User: What surface does the binder cover on this target, a glutathione peroxidase from Pseudomonadota?

Target: MWRSFSTFLLLLMALNAGAASGFSVQDMAGRQHRLADYKGKWVIVNYWATWCPPCLEEVPDLVNLYDQRKDRDVMVLGIAFEYKTRAEVEKFVDDMLMAYPIVLGDERVAAQIGSAAVLPTTYIFNPQGRLVKTRRGLVTKAYLESVIEGRD

Starting binder: MFKLLEDDDEYIIYLIVYMGVEQLLVYDKKKGKYFVINEDGSVINIPEEQFEIMYDWYYEKYGLQ

In silico complex, binder last:
Amino acid sequence: MWRSFSTFLLLLMALNAGAASGFSVQDMAGRQHRLADYKGKWVIVNYWATWCPPCLEEVPDLVNLYDQRKDRDVMVLGIAFEYKTRAEVEKFVDDMLMAYPIVLGDERVAAQIGSAAVLPTTYIFNPQGRLVKTRRGLVTKAYLESVIEGRD
Amino acid sequence: MFKLLEDDDEYIIYLIVYMGVEQLLVYDKKKGKYFVINEDGSVINIPEEQFEIMYDWYYEKYGLQ
């Protein structure tokens, strides 16, 4: 009886330990971001490009969401795509006051998170690290909060 | 700003301006290709869905001139 119970507990622990994290990416400041590190938080991953005016229009809403909730229950990551140089991306990050972490996107980043055939595209992960929404096109702070509240 | 510049048997071309940055939003009818031309002359090839997203956004924001 006691040997069977211990064996069963080990199998359950192994099954739980096998849960995949999803992604691990490095931002432009060199900081590593692993989805598993954000358990308990909603993680908003936003794909954008410097040539994409609709992408730039949503930035203030993403900044406001991040600033209001980063110490509580939301994380925001920006994935820059189709850039020529790091310096080009840095200039837009500074000019647009993108306060959330920015990752230089490539195929390796997209393979971990998801592709973005159109911009903007936003991936929303829940506090358990599950992808629950993919939005093609603009998002607003109100839309993102409606998803977080369970209304979308 | 959102203005139709050309609509003929070869091209549809819109002038699009946002925050002082001018671009051309282009459909090449003969090749079935869509692209953006930046102020510096660089060309970004885009899928049709991306063209529609940008058209709809500019139309909603400014209306067609």

Expert: It covers a largely nonpolar patch formed by target W51, P53, P54, V118 and L119, bordered by charged E57, K84 and R136. All structures and outcomes here are computed rather than measured, and real binding may differ.

User: Would one expect the Q50→M variant to bind less well than the starting design?

Expert: Yes, much weaker binding is predicted. Methionine still lies against target V118 and L119, but loses glutamine's contact with W51 and its hydrogen bond to the L119 backbone. The polar amide probably helps anchor the binder's helix.

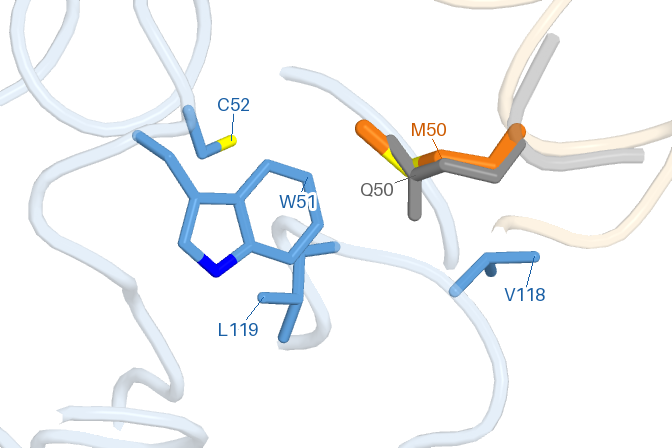
Q50→M, with the old side chain gray, the new one orange, and target W51, C52, V118 and L119 blue. Dashes in these pictures mark polar contacts in a single prediction; the discussion ignores those that don't recur across predictions.

User: With Y11→F, would the binder be expected to hold on more firmly?

Expert: No, the predicted hold is about the same. Neither ring makes steady target contact from this strand position, which may be why the hydroxyl matters little. The starting design remains the running best.

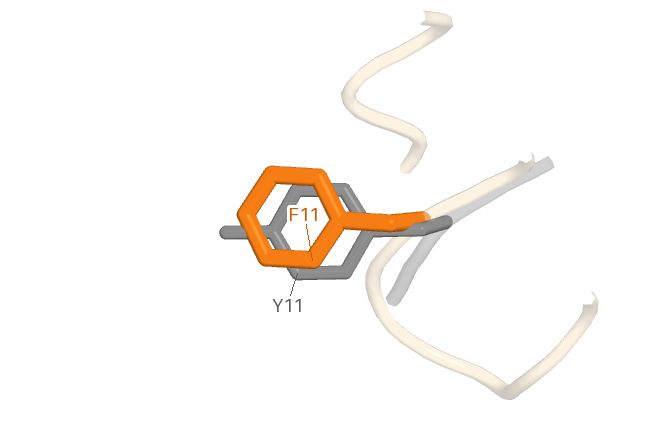
Y11→F, with no target residue near enough to draw.

User: Is Q50→R with W57→F predicted to strengthen or weaken binding?

Expert: It is predicted to weaken it. Arginine trades target W51 and the L119 hydrogen bond for an E82 salt bridge and a bond to the A117 backbone. Phenylalanine gains target L138 but loses a hydrogen bond to E57. This design alone cannot separate their effects.

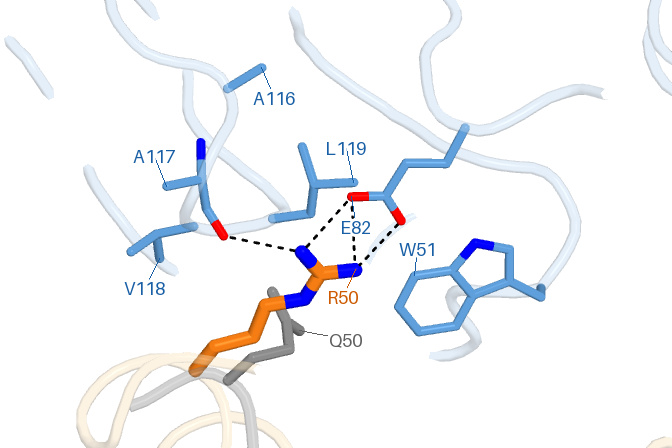
Q50→R near target W51, E82, A117, V118 and L119.

User: Is E49→Q expected to bind less well than the running best?

Expert: No, comparable binding is expected. This helix position keeps touching target V118 while losing its salt bridge to R136, suggesting that the bridge contributes little. The edit is not kept.

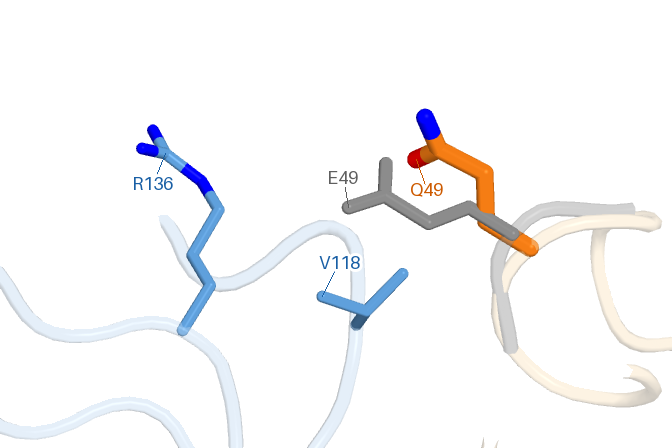
E49→Q beside target V118 and R136.

User: Would N38→E with M54→Q give a firmer predicted hold?

Expert: No, a looser one is expected. Both positions go from grazing target W51 to resting against it. Binder E38 pairs with target K84 but approaches negatively charged E88, while binder Q54 sets a polar group against target P54. Either repulsion or polar burial could outweigh the added contacts.

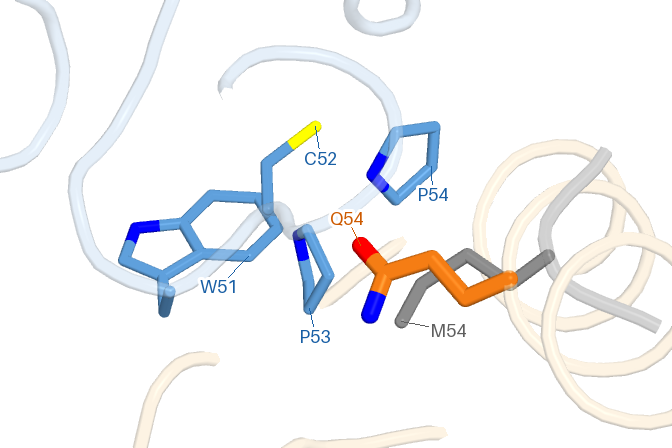
M54→Q near target W51, C52, P53 and P54.

User: Does E49→Q with W57→L strengthen or weaken predicted binding?

Expert: Predicted binding weakens. Tryptophan spans target P53, P54 and E57 from the binder's helix, whereas leucine reaches only P54. Since E49→Q alone changes little, losing the broad ring is the likelier cause.

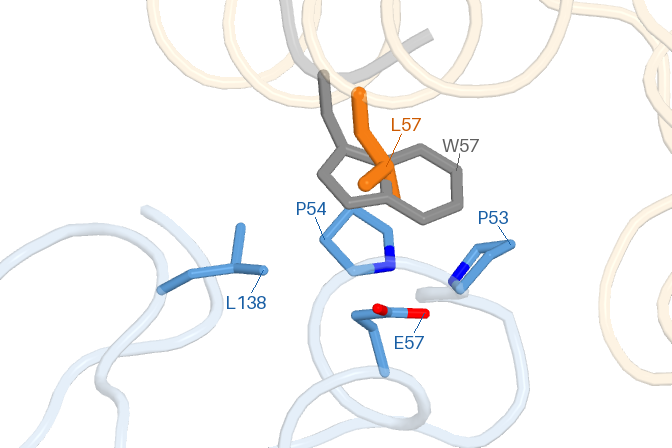
W57→L near target P53, P54, E57 and L138.

User: Should one expect I44→A to bind less well than the running best?

Expert: Yes, far weaker binding is predicted. Isoleucine extends from a binder strand onto target W51, and with alanine the binder cannot be placed reliably. A lone methyl group is probably too short to support that ring.

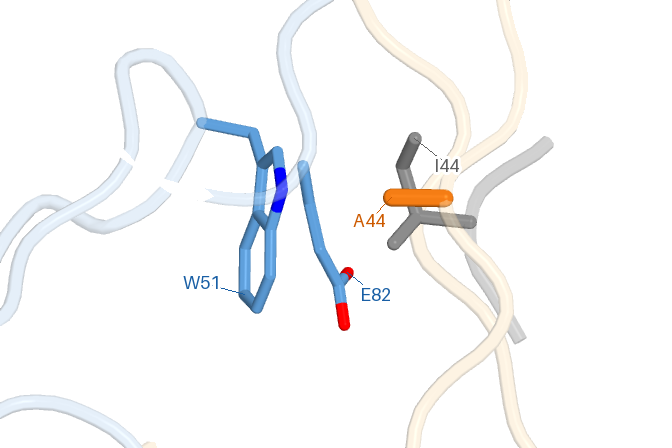
I44→A beside target W51 and E82.

User: Would Y18→D make the modelled binder grip more firmly?

Expert: No, less firmly, by prediction. Tyrosine on this strand rests on target P53. Aspartate gives up that contact and brings negative charge near target E57, so lost packing and repulsion may both contribute.

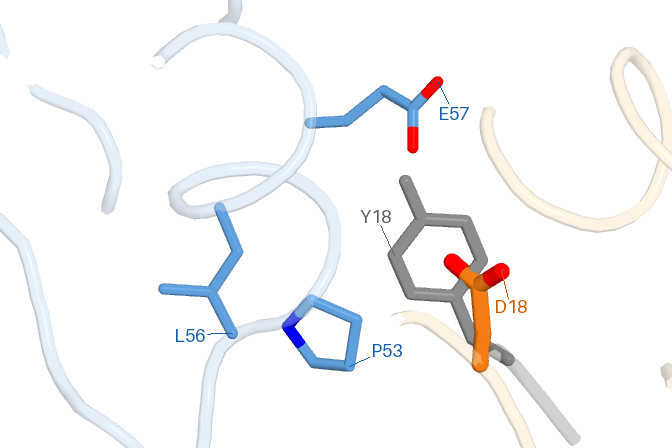
Y18→D near target P53, L56 and E57.

User: Is W57→F alone predicted to strengthen or weaken binding?

Expert: It is predicted to strengthen it greatly, and this becomes the running best. Phenylalanine gives up the hydrogen bond to target E57 but still covers P53, P54 and E57 and adds L138. Binder Y18 also settles against target E57. The smaller ring apparently fits better, which points to Q50→R as the liability in the earlier pair.

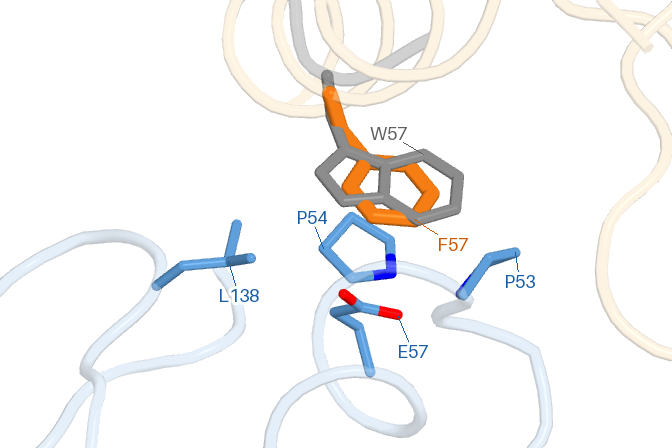
W57→F among target P53, P54, E57 and L138.

User: With Y18→A added, is the design expected to bind less well?

Expert: Yes, weaker binding is predicted. Tyrosine now touches target P53 and hydrogen-bonds to E57, while alanine merely brushes P53. As with aspartate, removing the ring seems costly, here without any added charge.

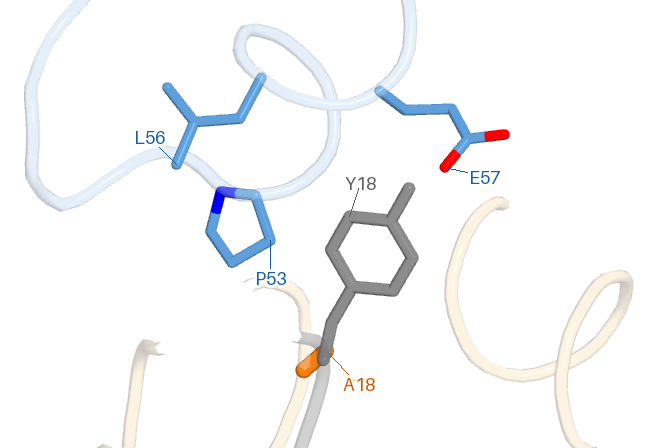
Y18→A near target P53, L56 and E57.

User: With N38→R and Q50→Y, would the modelled hold be firmer?

Expert: No, the predicted hold is far weaker. Binder N38 originally skims target W51, and binder Q50 bonds to the target's L119 backbone. The variant has no dependable placement, so its contacts cannot explain the result or single out either edit.

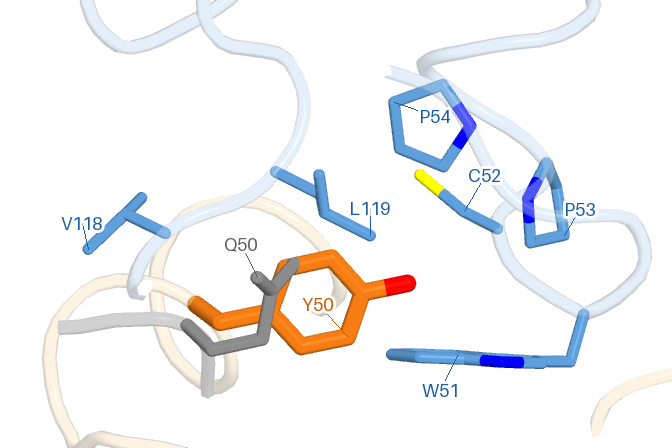
Q50→Y near target W51, P53, P54, V118 and L119.

User: Is E49→K predicted to strengthen or weaken binding?

Expert: It is predicted to weaken it sharply. Lysine keeps the target V118 contact and loses the R136 salt bridge. Glutamine loses that bridge harmlessly, so the likely problem is positive charge beside the target's arginine.

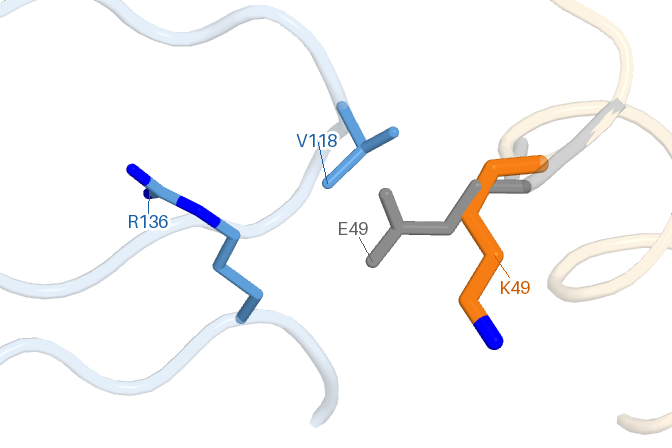
E49→K beside target V118 and R136.

User: Would one expect D40→S with F57→Q to bind less well?

Expert: Yes, much weaker binding is predicted. The edits remove a loop charge that pairs with target K84 and the ring covering target P53, P54 and L138. No trustworthy bound arrangement emerges, and each edit's share is unclear.

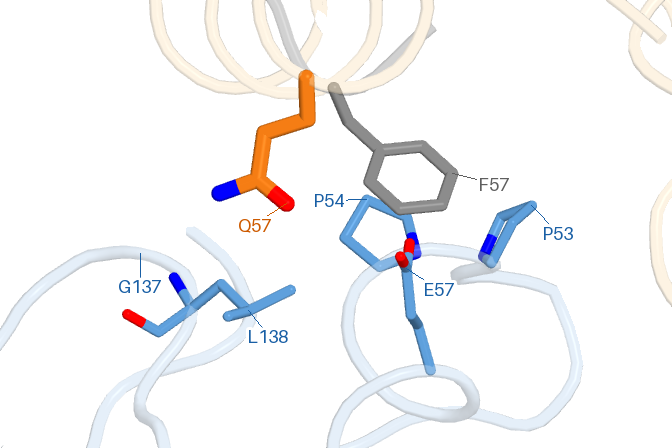
F57→Q near target P53, P54, E57 and L138.

User: Would F57→N be expected to hold the target more firmly?

Expert: No, far less firmly in the prediction. Asparagine touches target P54 and L138 and hydrogen-bonds to E57, but leaves P53, while binder Y18 loses its own bond to target E57. A small polar group seems a poor substitute for an aromatic face against prolines.

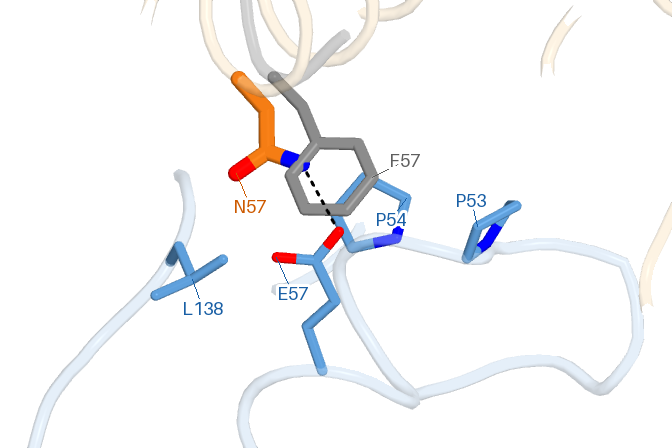
F57→N among target P53, P54, E57 and L138.

User: Is S42→D with Y58→F predicted to strengthen or weaken binding?

Expert: It is predicted to strengthen it, and both edits join the running best. Serine scarcely reaches target K84, whereas aspartate forms a salt bridge with it as binder D40 loses its own. Binder F58 keeps tyrosine's contact with target P53. The gain could come from better charge pairing, the less polar ring, or both.

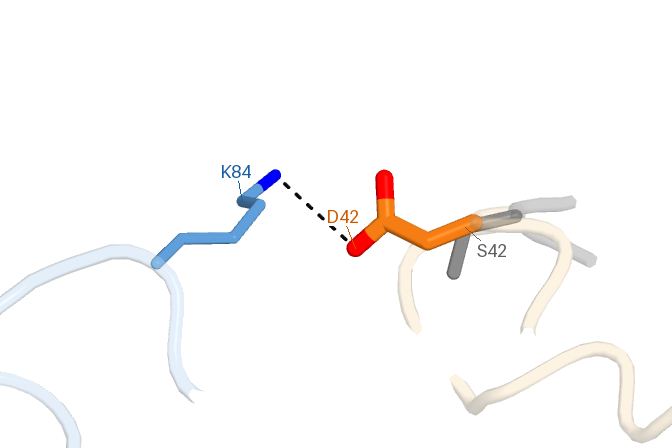
S42→D beside target K84.

User: Is D42→Q with K61→H expected to bind less well than the running best?

Expert: No, comparable binding is expected, and the running best stands. Both salt bridges disappear, but glutamine still touches target K84 and histidine hydrogen-bonds to target E57. Neutral polar partners may suffice at these edges.

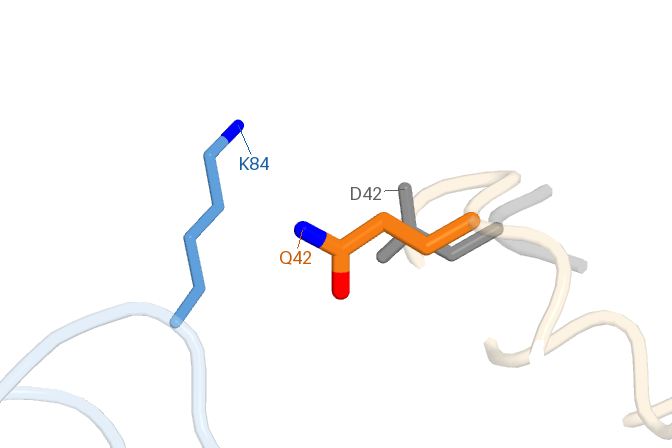
D42→Q beside target K84.

User: Would I46→E give a firmer predicted grip?

Expert: No, the modelled grip is far weaker. This loop isoleucine leans on target W51, and with glutamate the binder's placement becomes uncertain. A carboxylate probably pays heavily for shedding water beside that ring.

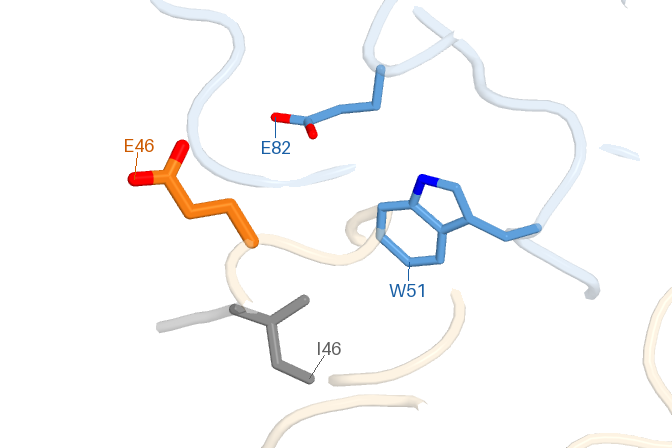
I46→E, overlaid on the earlier design's pose, near target W51 and E82.

User: Is Q23→I with E49→L predicted to strengthen or weaken binding?

Expert: It is predicted to weaken it greatly. Binder Q23 hydrogen-bonds from its strand to the target's W51 backbone, while isoleucine touches target P53 instead. Leucine retains target V118 but loses the R136 bridge. That bridge appears dispensable, making the lost backbone bond a plausible cause, though neither edit is isolated.

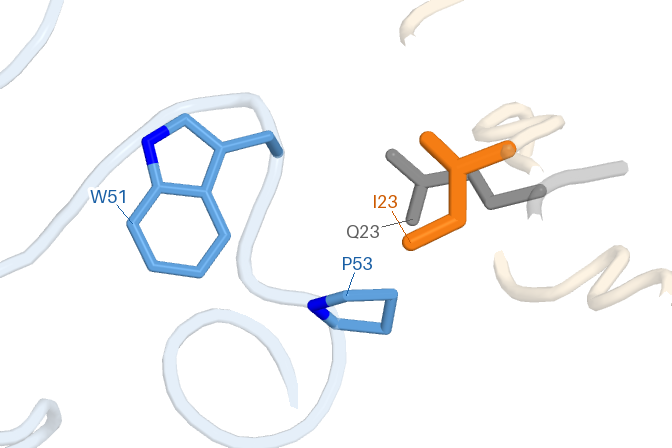
Q23→I near target W51 and P53.

User: Which design is best overall?

Expert: The one carrying S42→D, W57→F and Y58→F, which has a confidently modelled interface and far better predicted binding than the start.

Final binder: MFKLLEDDDEYIIYLIVYMGVEQLLVYDKKKGKYFVINEDGDVINIPEEQFEIMYDFFYEKYGLQ

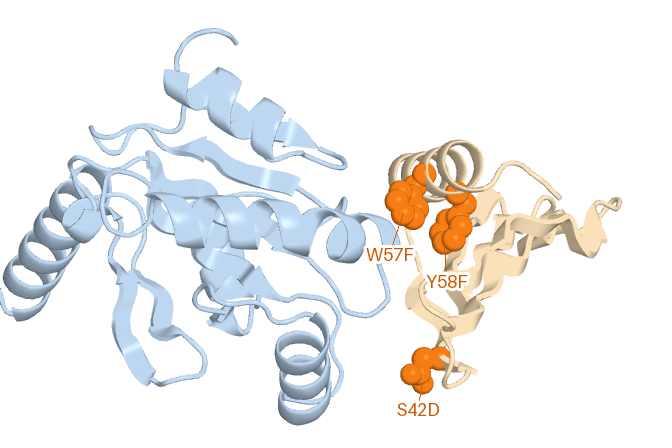
The whole final complex, with the target pale blue, the binder pale orange, and side chains changed from the start as orange spheres.

User: What does this target want from a binder?

Expert: The predictions favor nonpolar cover for target W51, supplied by binder I44 and I46, and aromatic rings around target P53 and P54, supplied by binder Y18, F57 and F58. Phenylalanine at 57 is the clearest single gain. They also favor glutamine at binder position 50, and probably 23, for hydrogen bonds to the target's backbone.

The edges appear more tolerant, accepting complementary charges or neutral polar groups at binder positions 42, 49 and 61, opposite target K84, R136 and E57. On the binder, the predictions argue against positive charge at 49, negative charge at 18 or 46, trimming 18 or 44 to alanine, replacing Q50, and giving up the ring at 57.